The starting design is an antibody Fv modelled against a thioesterase domain-containing protein from Mycobacterium, with its loops lying across a target strand and the neighbouring helices and loops.

Starting design: VH: QVQLQESGPGLVKPSETLSLTCTVSGFSVDTHAWHWVRQAPGKGLEWLGVILGPIFYQYNTPFTSRLTISVDTSKNQFSLKLSSVTAADTAVYYCARNDPRALDHWGQGTLVTVSS VL: EIVLTQSPDFQSVTPKEKVTITCRASQSVGNVSHWYQQKPDQSPKLLIKHASQRASGIPSRFSGSGSGTDFTLTINSLEAEDAATYYCQQAYNQLETFGQGTKLEIK

Target: MNTALPPQLSALNARFETGSRLDKFLKVSFSPGPERFTAFMALSGGSVAEMLDQTATHCGTLVTGKGLPTLTMTVNYLRAGTGSSFIATTRMLSLTRTSALLRAELADEQGRAIASASVAANLRDITRYL

Backbone model:
Amino acid sequence: MNTALPPQLSALNARFETGSRLDKFLKVSFSPGPERFTAFMALSGGSVAEMLDQTATHCGTLVTGKGLPTLTMTVNYLRAGTGSSFIATTRMLSLTRTSALLRAELADEQGRAIASASVAANLRDITRYL
Amino acid sequence: QVQLQESGPGLVKPSETLSLTCTVSGFSVDTHAWHWVRQAPGKGLEWLGVILGPIFYQYNTPFTSRLTISVDTSKNQFSLKLSSVTAADTAVYYCARNDPRALDHWGQGTLVTVSS
Amino acid sequence: EIVLTQSPDFQSVTPKEKVTITCRASQSVGNVSHWYQQKPDQSPKLLIKHASQRASGIPSRFSGSGSGTDFTLTINSLEAEDAATYYCQQAYNQLETFGQGTKLEIK
Repeated sequence: MNTALPPQLSALNARFETGSRLDKFLKVSFSPGPERFTAFMALSGGSVAEMLDQTATHCGTLVTGKGLPTLTMTVNYLRAGTGSSFIATTRMLSLTRTSALLRAELADEQGRAIASASVAANLRDITRYL
Repeated sequence: QVQLQESGPGLVKPSETLSLTCTVSGFSVDTHAWHWVRQAPGKGLEWLGVILGPIFYQYNTPFTSRLTISVDTSKNQFSLKLSSVTAADTAVYYCARNDPRALDHWGQGTLVTVSS
Repeated sequence: EIVLTQSPDFQSVTPKEKVTITCRASQSVGNVSHWYQQKPDQSPKLLIKHASQRASGIPSRFSGSGSGTDFTLTINSLEAEDAATYYCQQAYNQLETFGQGTKLEIK
């Protein structure tokens, strides 16, 4: 199963950096355009949440080959997201036949934590594995 | 000590499929994104595409209809297939490892000549 | 497509001189611009990543600067072994591109 980068990740200038089906993790880097920053030169809270959610759901897709619609997400905002590039890392914590629980973390260029999220998602058969 | 080695036929006939394999040693193919880059004789570098795991890929626009990149975790390899080749596809082909957006390890390169 | 234009295409230089190579992007790439060195019959080698960070093992005479659309590679005291072709690269969006290359030769 091979998929091109979806539009939501393209709009964030995202790149899949590392990840493993066996070890159930994914790391994505982002280089968002200026429209994603507030007047205070920090990532908007909505953009932070989108980076975390997208990285988590794509980690689930890497591991399961399925779509992962988000059921709930809790985001803890820890630090203003400044700079030009950001890295989100996700690990799958739990997987059942119908659901997944993932933890995602977003960091800046210096590795300083910006936010973390707990993501609960369903599994859907929307992707054909090649 | 990460090492990458390209392998495959050095000569491919026009209209056929160019097929190359990159063997990764000292590191797991399963954990990183992997790139193919080529260089026609006397010319510059041309990015072909990238893959992470079996499902996440991106191909350069001119190659989207002809290029397939794949990963074989059991052999610790990733591969390139380029269909319907012409003389313009004659180049040295390099495999490379992604290290946040940069290519930090390169194979030695393998020349593929497309000729009748 | 983001086009990268390097200048100059070619330069013949004397050892110990300072050499400057430029790379101009057709649109902003933030700091996601990298520099590679390629000696004859060798694979490219990463020199500078993210505009200004030297890769592991790269001598301090190499430095990079810039952001947005204009990037510079500087060799502060050229050595004979630095004769090579230099390429800039952008990896800002999903479709990576390289500049056309700058060849440095030693006088």

All structures and outcomes here are computed predictions, and real binding may differ. Numbering is sequential along each chain rather than by an antibody scheme. Binder residues are marked heavy or light; all others belong to the target.

At the polar centre, heavy Arg101 forms a salt bridge with target Glu17, and light Glu96 forms one with Arg15. Heavy Leu52 and heavy Phe56 meet a hydrophobic patch around Phe16. On the flanks, heavy Asp30 hydrogen-bonds to Ser20, and light Tyr92 to Asn13.

## Variant 1

What happens with heavy p.Phe56Leu, light p.Gly30Ser and light p.Asn93Thr? The variant ranks worse than the start. Heavy Leu56 still covers target Phe16, Leu26 and Leu62 but no longer reaches His58. Light Ser30 gains a hydrogen bond to Ser84, while light Thr93 stays peripheral. The flanking bonds to Ser20 and Asn13 disappear, which may outweigh the gain.

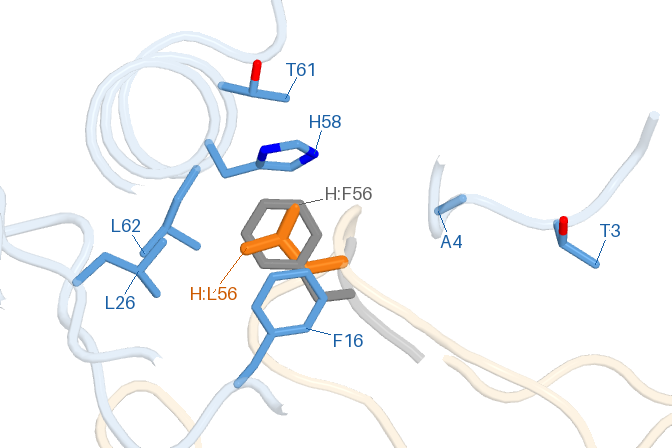
Heavy p.Phe56Leu beside target Phe16, Leu26, His58 and Leu62, with the old side chain gray, the new one orange and target residues blue. Each close-up shows one of several predicted models, with close polar atoms joined by dashes; the text follows the consensus of the predictions, so the two can differ.

## Variant 2

How do heavy p.Ile55Tyr, heavy p.Pro100Gln and light p.Gln94Ser fare? They score below the start. Heavy Tyr55 trades target Thr61 for Leu62 and Gly65, and heavy Gln100 loses proline's fit against Glu17. Light Ser94, probably too short, gives up glutamine's packing with Leu5 and Ser10 and its bond to the Ala14 backbone.

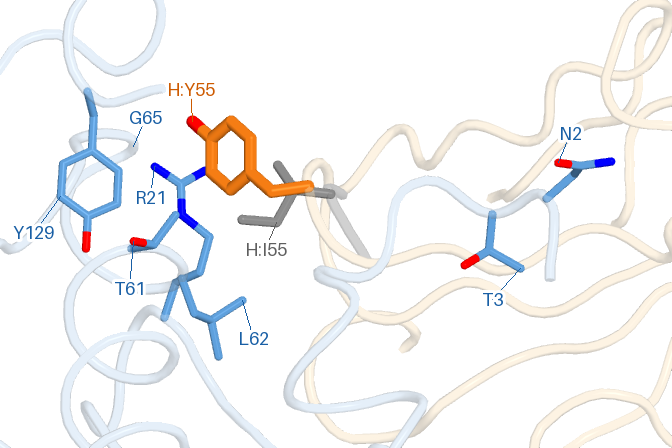
Heavy p.Ile55Tyr near target Thr61, Leu62 and Gly65.

## Variant 3

What follows from heavy p.Asp30Asn, p.Pro54Leu and p.Asn98Met? The variant ranks far worse, and its position on the target cannot be reliably predicted. The original residues contact target Ser20, Arg21 and Glu17, respectively. Methionine cannot reproduce asparagine's side-chain hydrogen bonding, but the lost charge or the loss of a rigid proline could also matter.

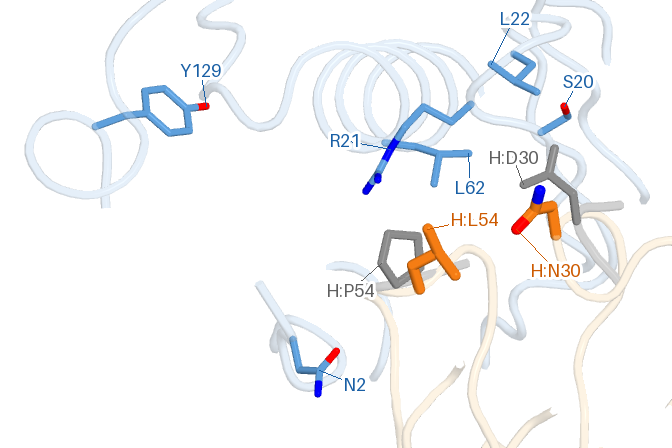
Heavy p.Asp30Asn and p.Pro54Leu with target Ser20, Arg21 and Leu22.

## Variant 4

Where do heavy p.Asp30Ser, light p.Tyr92Trp and light p.Gln94Asp leave the design? It scores far below the start, with no dependable placement. All three original residues make hydrogen bonds, to target Ser20, Asn13 and Ala14 respectively, so changing their lengths and polar groups together may loosen both flanks.

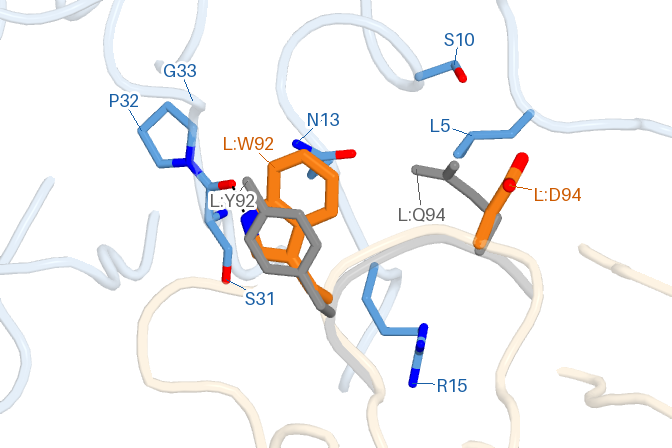
Light p.Tyr92Trp and p.Gln94Asp with target Leu5, Ser10, Asn13 and Ser31.

## Variant 5

What about heavy p.Tyr57Ser, light p.Asn31Tyr and light p.Gln94Phe? The modelled interface deteriorates. Heavy Ser57 lacks the ring that lay against target Asn2 and Thr3, and light Tyr31 only grazes Ser84. Light Phe94 keeps Leu5 but loses Ser10 and the Ala14 bond, consistent with its nonpolar side chain. Light Ala91 also loses its backbone bond to Arg15.

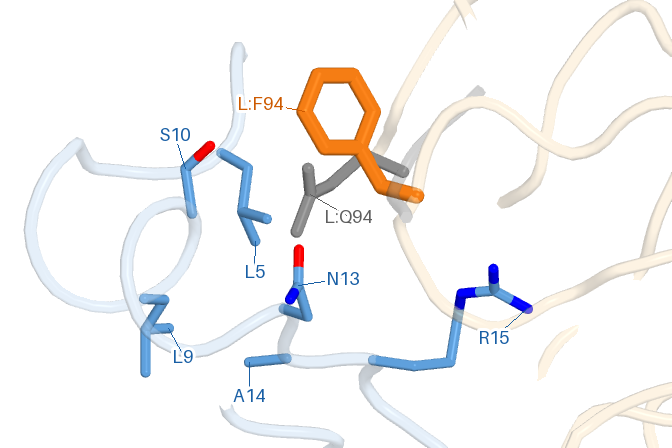
Light p.Gln94Phe near target Leu5, Ser10 and Ala14.

## Variant 6

How does the design respond to heavy p.Thr31Gln, heavy p.Pro100Asn and light p.Gln94Val? It ranks worse. Heavy Gln31 adds a hydrogen bond to target Asp23, and heavy Asn100 replaces packing against Glu17 with a backbone bond. Light Val94 retains only Leu5. The new bonds apparently do not repay what is lost.

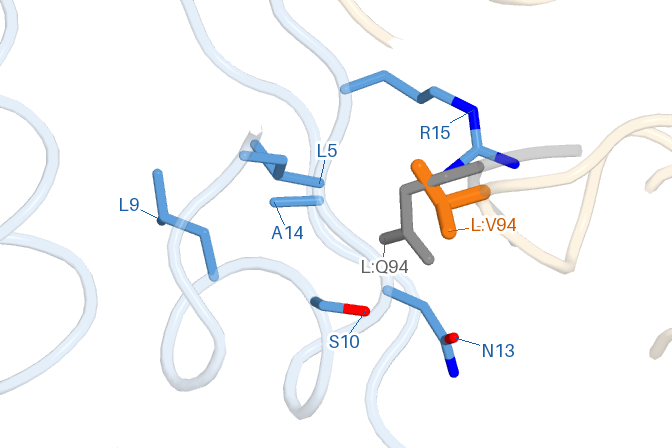
Light p.Gln94Val near target Leu5, Ser10 and Ala14.

## Variant 7

What do heavy p.Thr31Lys, heavy p.Phe56Leu and light p.Gly30Ser do together? They score above the start, and all three are carried forward. Heavy Lys31 exchanges a backbone bond with target Gly19 for a salt bridge to Asp23, a natural partner for its long, positive side chain. Heavy Leu56 keeps phenylalanine's partners, and light Ser30 bonds to Ser84. Heavy Asp30 gains contact with Leu22, though heavy Arg101 loses bonds to the target backbone.

Variant 1 shares two of these substitutions, so the difference lies in adding heavy Lys31, keeping light Asn93, or both.

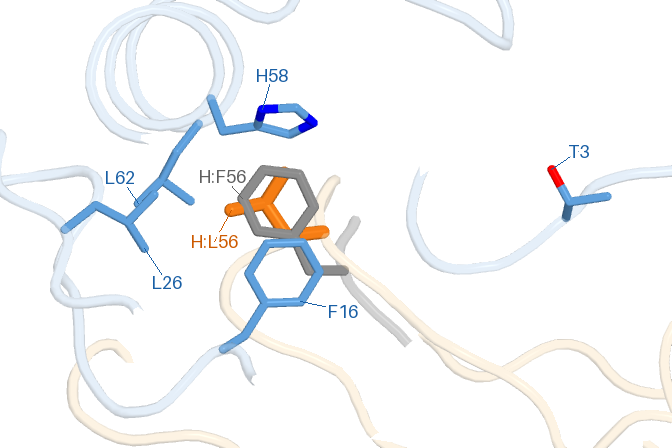
Heavy p.Phe56Leu among target Phe16, Leu26, His58 and Leu62.

## Variant 8

What comes of adding heavy p.Tyr57Lys, heavy p.Gln58Asn and light p.Glu96Asp? The modelled interface improves, making this the best design so far, with all three retained. Heavy Lys57 gives up packing against target Asn2. Heavy Asn58 rests against Leu5, whereas glutamine touched Ala4 and bonded to the Leu5 backbone. Light Asp96, though shorter, keeps the Arg15 salt bridge.

Backbone-to-backbone bonds form between heavy Tyr59 and target Thr3, and between heavy Lys31 and target Gly19. A better main-chain fit may explain the gain, but no single substitution can be credited.

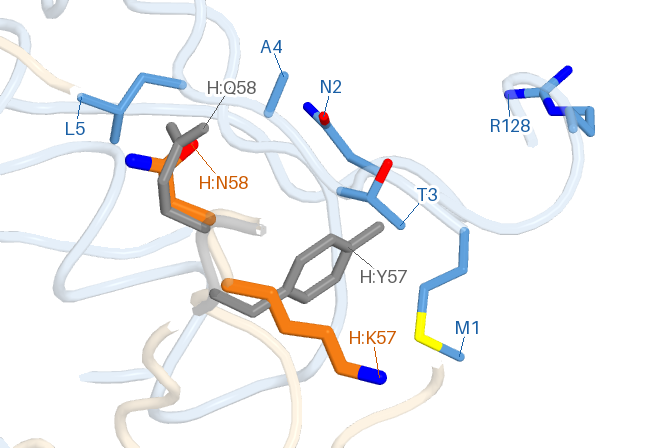
Heavy p.Tyr57Lys and p.Gln58Asn along target Asn2, Thr3, Ala4 and Leu5.

## Variant 9

How do heavy p.Tyr59Phe, light p.Tyr92Phe and light p.Asp96Met compare? They score far below the best design so far. Neutral light Met96 loses the salt bridge to target Arg15, plausibly a major cost. Light Phe92, lacking a hydroxyl, loses the Asn13 bond, although its backbone bonds to Arg15 and Ser31. Heavy Phe59 still touches Thr3 but without the backbone pairing.

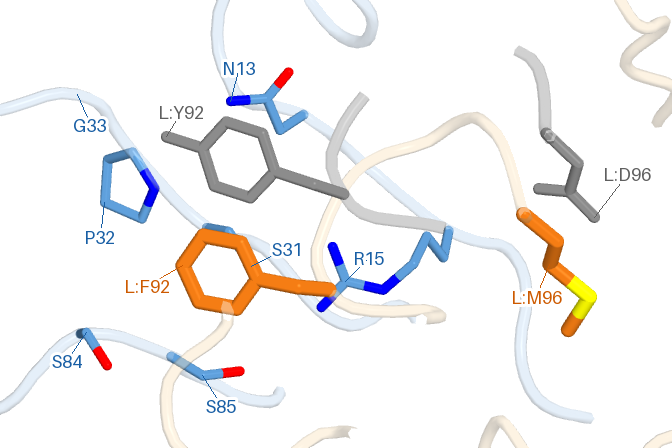
Light p.Tyr92Phe and p.Asp96Met near target Asn13, Arg15 and Ser31.

## Variant 10

What is the effect of heavy p.Lys57Pro, light p.Ser30Gly and light p.Asn93Thr? The variant ranks worse. Direct contacts change little, and light Thr93 keeps a backbone bond to target Arg15. However, heavy Leu52 loses Leu26 and Leu62, and heavy Leu56 loses Leu26. Proline may constrain their loop in a way that disturbs the hydrophobic packing.

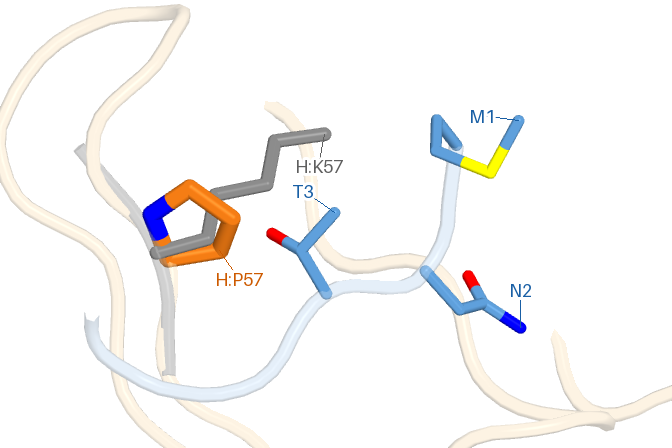
Heavy p.Lys57Pro beside target Met1, Asn2 and Thr3.

## Variant 11

What if heavy p.Asp30Leu, heavy p.Leu52Asn and light p.Tyr92Leu are combined? The result ranks far worse, and the prediction settles on no clear arrangement. The new leucines cannot supply side-chain hydrogen bonds to target Ser20 or Asn13, while polar heavy Asn52 would face Phe16, Leu26 and Leu62. Any of these mismatches could contribute.

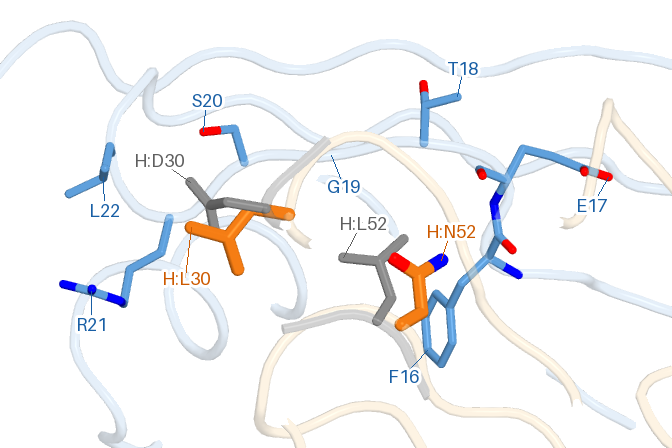
Heavy p.Leu52Asn and p.Asp30Leu, laid onto the earlier design's pose, with target Phe16, Thr18, Gly19 and Ser20.

## Variant 12

Where do heavy p.Leu52Gly, heavy p.Leu56Trp and light p.Tyr92Val land? They score below the best design so far. Heavy Gly52 has no side chain to cover the hydrophobic patch, and bulky heavy Trp56 keeps target Phe16 but otherwise meets new partners, including Leu5, Leu9 and Val28. Light Val92 merely brushes Asn13 and Ser31. The binder shifts and heavy Asp30 leaves Ser20, suggesting that the new packing comes at the expense of the wider fit.

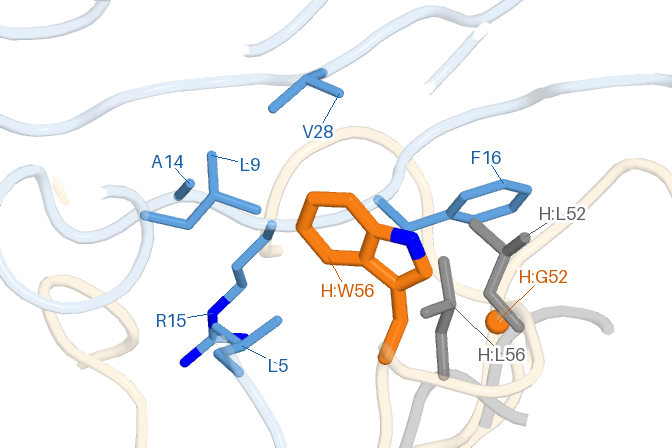
Heavy p.Leu56Trp and p.Leu52Gly, with the old binder laid onto the new pose, near target Leu5, Leu9, Phe16 and Val28.

## Variant 13

How about light p.Asn31Ser, p.Tyr92His and p.Leu95Gln? The modelled interface deteriorates. Light His92 hydrogen-bonds to target Asn13 and Ser31 but no longer packs against Asn13, and the other two positions lose only faint contacts. Heavy Tyr59 loses its bond with Thr3, yet light Gln94 gains bonds to the target backbone. These mixed changes do not clearly explain the result.

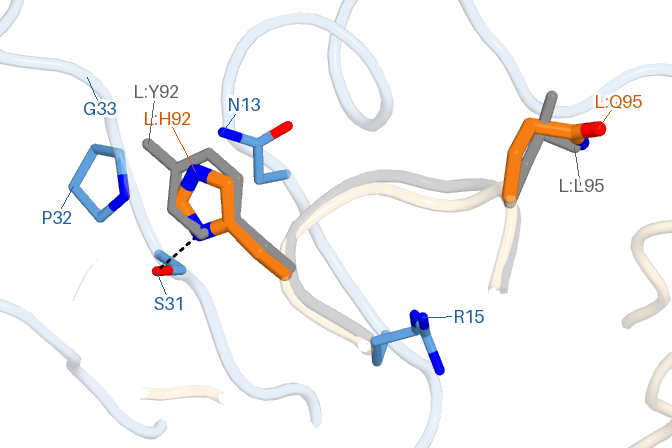
Light p.Tyr92His and p.Leu95Gln near target Asn13, Arg15 and Ser31.

## Variant 14

What do light p.Ser30Asn, p.Tyr92Phe and p.Asp96Pro bring? The variant ranks far worse. Light Asn30 stays peripheral, light Phe92 keeps its packing but loses the hydrogen bonds to target Asn13 and Ser31, and light Pro96 cannot form the Arg15 salt bridge. As in variant 9, the hydroxyl and the charge vanish together, so their costs cannot be separated.

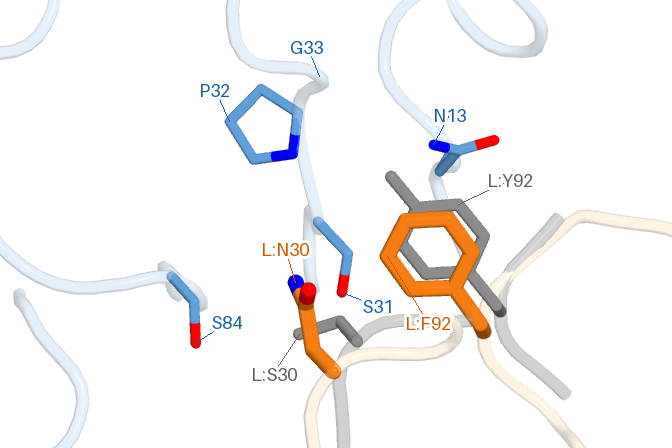
Light p.Tyr92Phe and p.Ser30Asn with target Asn13, Ser31 and Ser84.

## Variant 15

How does the design take heavy p.Gly53Val, heavy p.Asn58Ser and light p.Asn31Val? It scores far below the best design so far. Heavy Ser58 loses target Leu5, and neither valine makes a firm contact. Heavy Asp30 and heavy Lys31 lose their bonds to Ser20 and Gly19. Perhaps glycine permits a loop shape that branched valine resists, disturbing the adjacent loop.

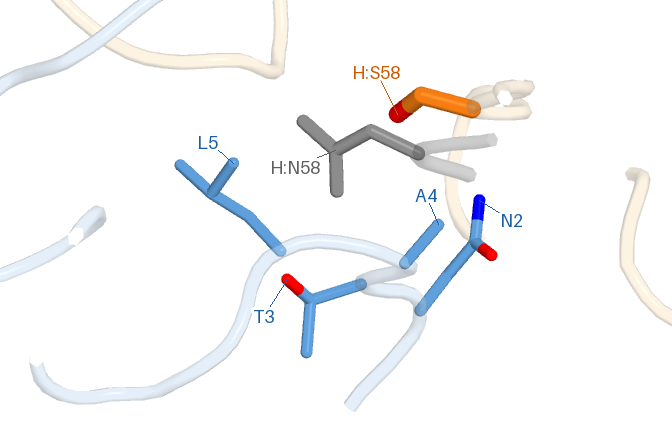
Heavy p.Asn58Ser beside target Asn2, Thr3, Ala4 and Leu5.

## Variant 16

What results from heavy p.Lys57Val, p.Asn58Phe and p.Pro100Asn? The modelled interface deteriorates sharply. Heavy Val57 remains marginal, heavy Phe58 spreads across target Ala4, Leu5 and Phe16, and heavy Asn100 makes a backbone bond to Glu17. Meanwhile, heavy Ile55 loses Gly65, heavy Leu56 loses Leu26, and heavy Asn98 loses its bond to the Glu17 backbone. The added contacts may displace better ones.

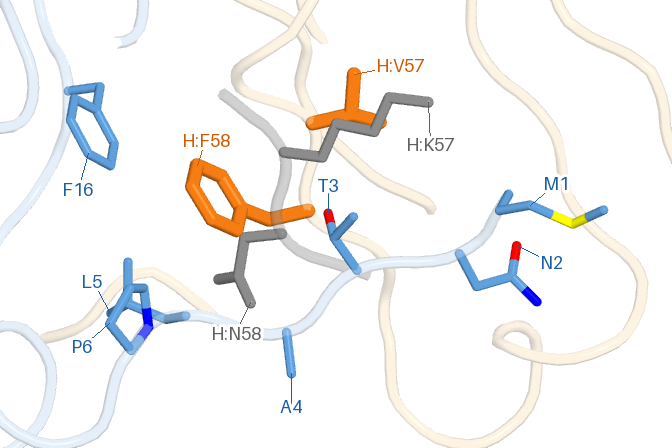
Heavy p.Asn58Phe and p.Lys57Val near target Thr3, Ala4, Leu5 and Phe16.

## Variant 17

How do heavy p.Ile55Tyr, light p.Asn93Thr and light p.Gln94Ser turn out? They rank about level with the best design so far and are not kept. Heavy Tyr55 adds packing with target Leu62, and light Thr93 with Asn13, perhaps offsetting the hold on Leu5 and Ser10 that light Ser94 gives up. Variant 2 shares two substitutions and ranks worse, hinting that replacing heavy Pro100 is costly there, although the backgrounds differ.

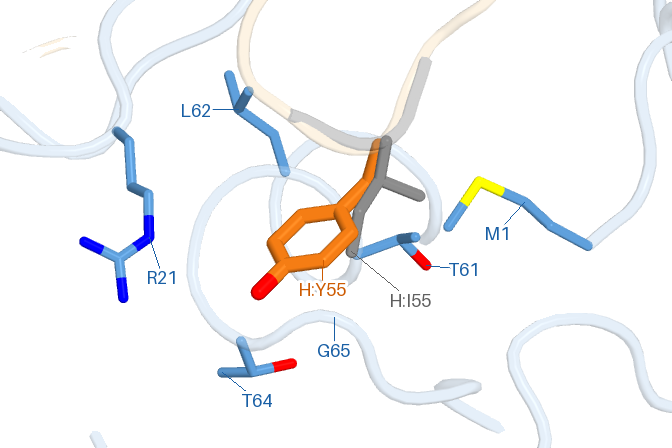
Heavy p.Ile55Tyr beside target Thr61, Leu62 and Gly65.

## The resulting design

Variant 8 is the overall best, ranking far better than the start with a confidently predicted interface. It carries heavy p.Thr31Lys, p.Phe56Leu, p.Tyr57Lys and p.Gln58Asn, plus light p.Gly30Ser and p.Glu96Asp.

Final design: VH: QVQLQESGPGLVKPSETLSLTCTVSGFSVDKHAWHWVRQAPGKGLEWLGVILGPILKNYNTPFTSRLTISVDTSKNQFSLKLSSVTAADTAVYYCARNDPRALDHWGQGTLVTVSS VL: EIVLTQSPDFQSVTPKEKVTITCRASQSVSNVSHWYQQKPDQSPKLLIKHASQRASGIPSRFSGSGSGTDFTLTINSLEAEDAATYYCQQAYNQLDTFGQGTKLEIK

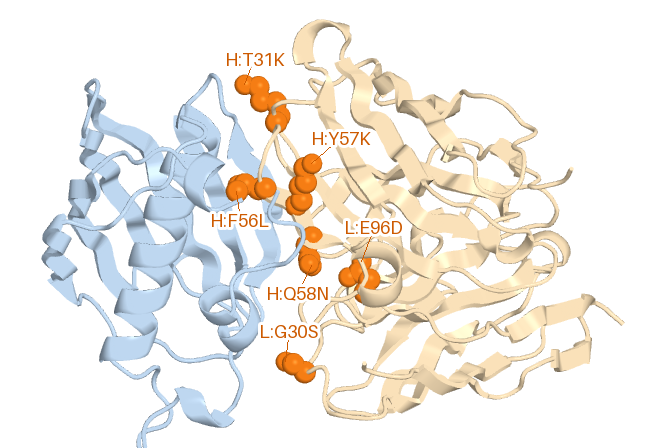
The whole final complex, with the target pale blue, the binder pale orange and side chains that differ from the start as orange spheres.

## What this target wants

Because substitutions always come in groups, preferences at single positions are inferences. The predictions favor complementary charges: an acid at light 96 for target Arg15, arginine at heavy 101 for Glu17, and lysine at heavy 31 for Asp23. They also favor medium-sized hydrophobic side chains, here leucines, at heavy 52 and 56 over Phe16, Leu26 and Leu62.

Around that core, they favor hydrogen bonds from heavy Asp30 to Ser20, heavy Asn98 to Glu17 and light Tyr92 to Asn13, along with backbone pairing at target Thr3 and Gly19. Every variant replacing heavy Asp30 lacks a reliable placement, and every one replacing light Tyr92 or heavy Pro100 ranks worse. Heavy 55 and light 94 appear more tolerant in the final design. The predictions argue against neutralizing light 96, stripping the hydrophobic side chain from heavy 52, or crowding and stiffening its loop with valine at heavy 53, tryptophan at heavy 56, proline at heavy 57 or phenylalanine at heavy 58.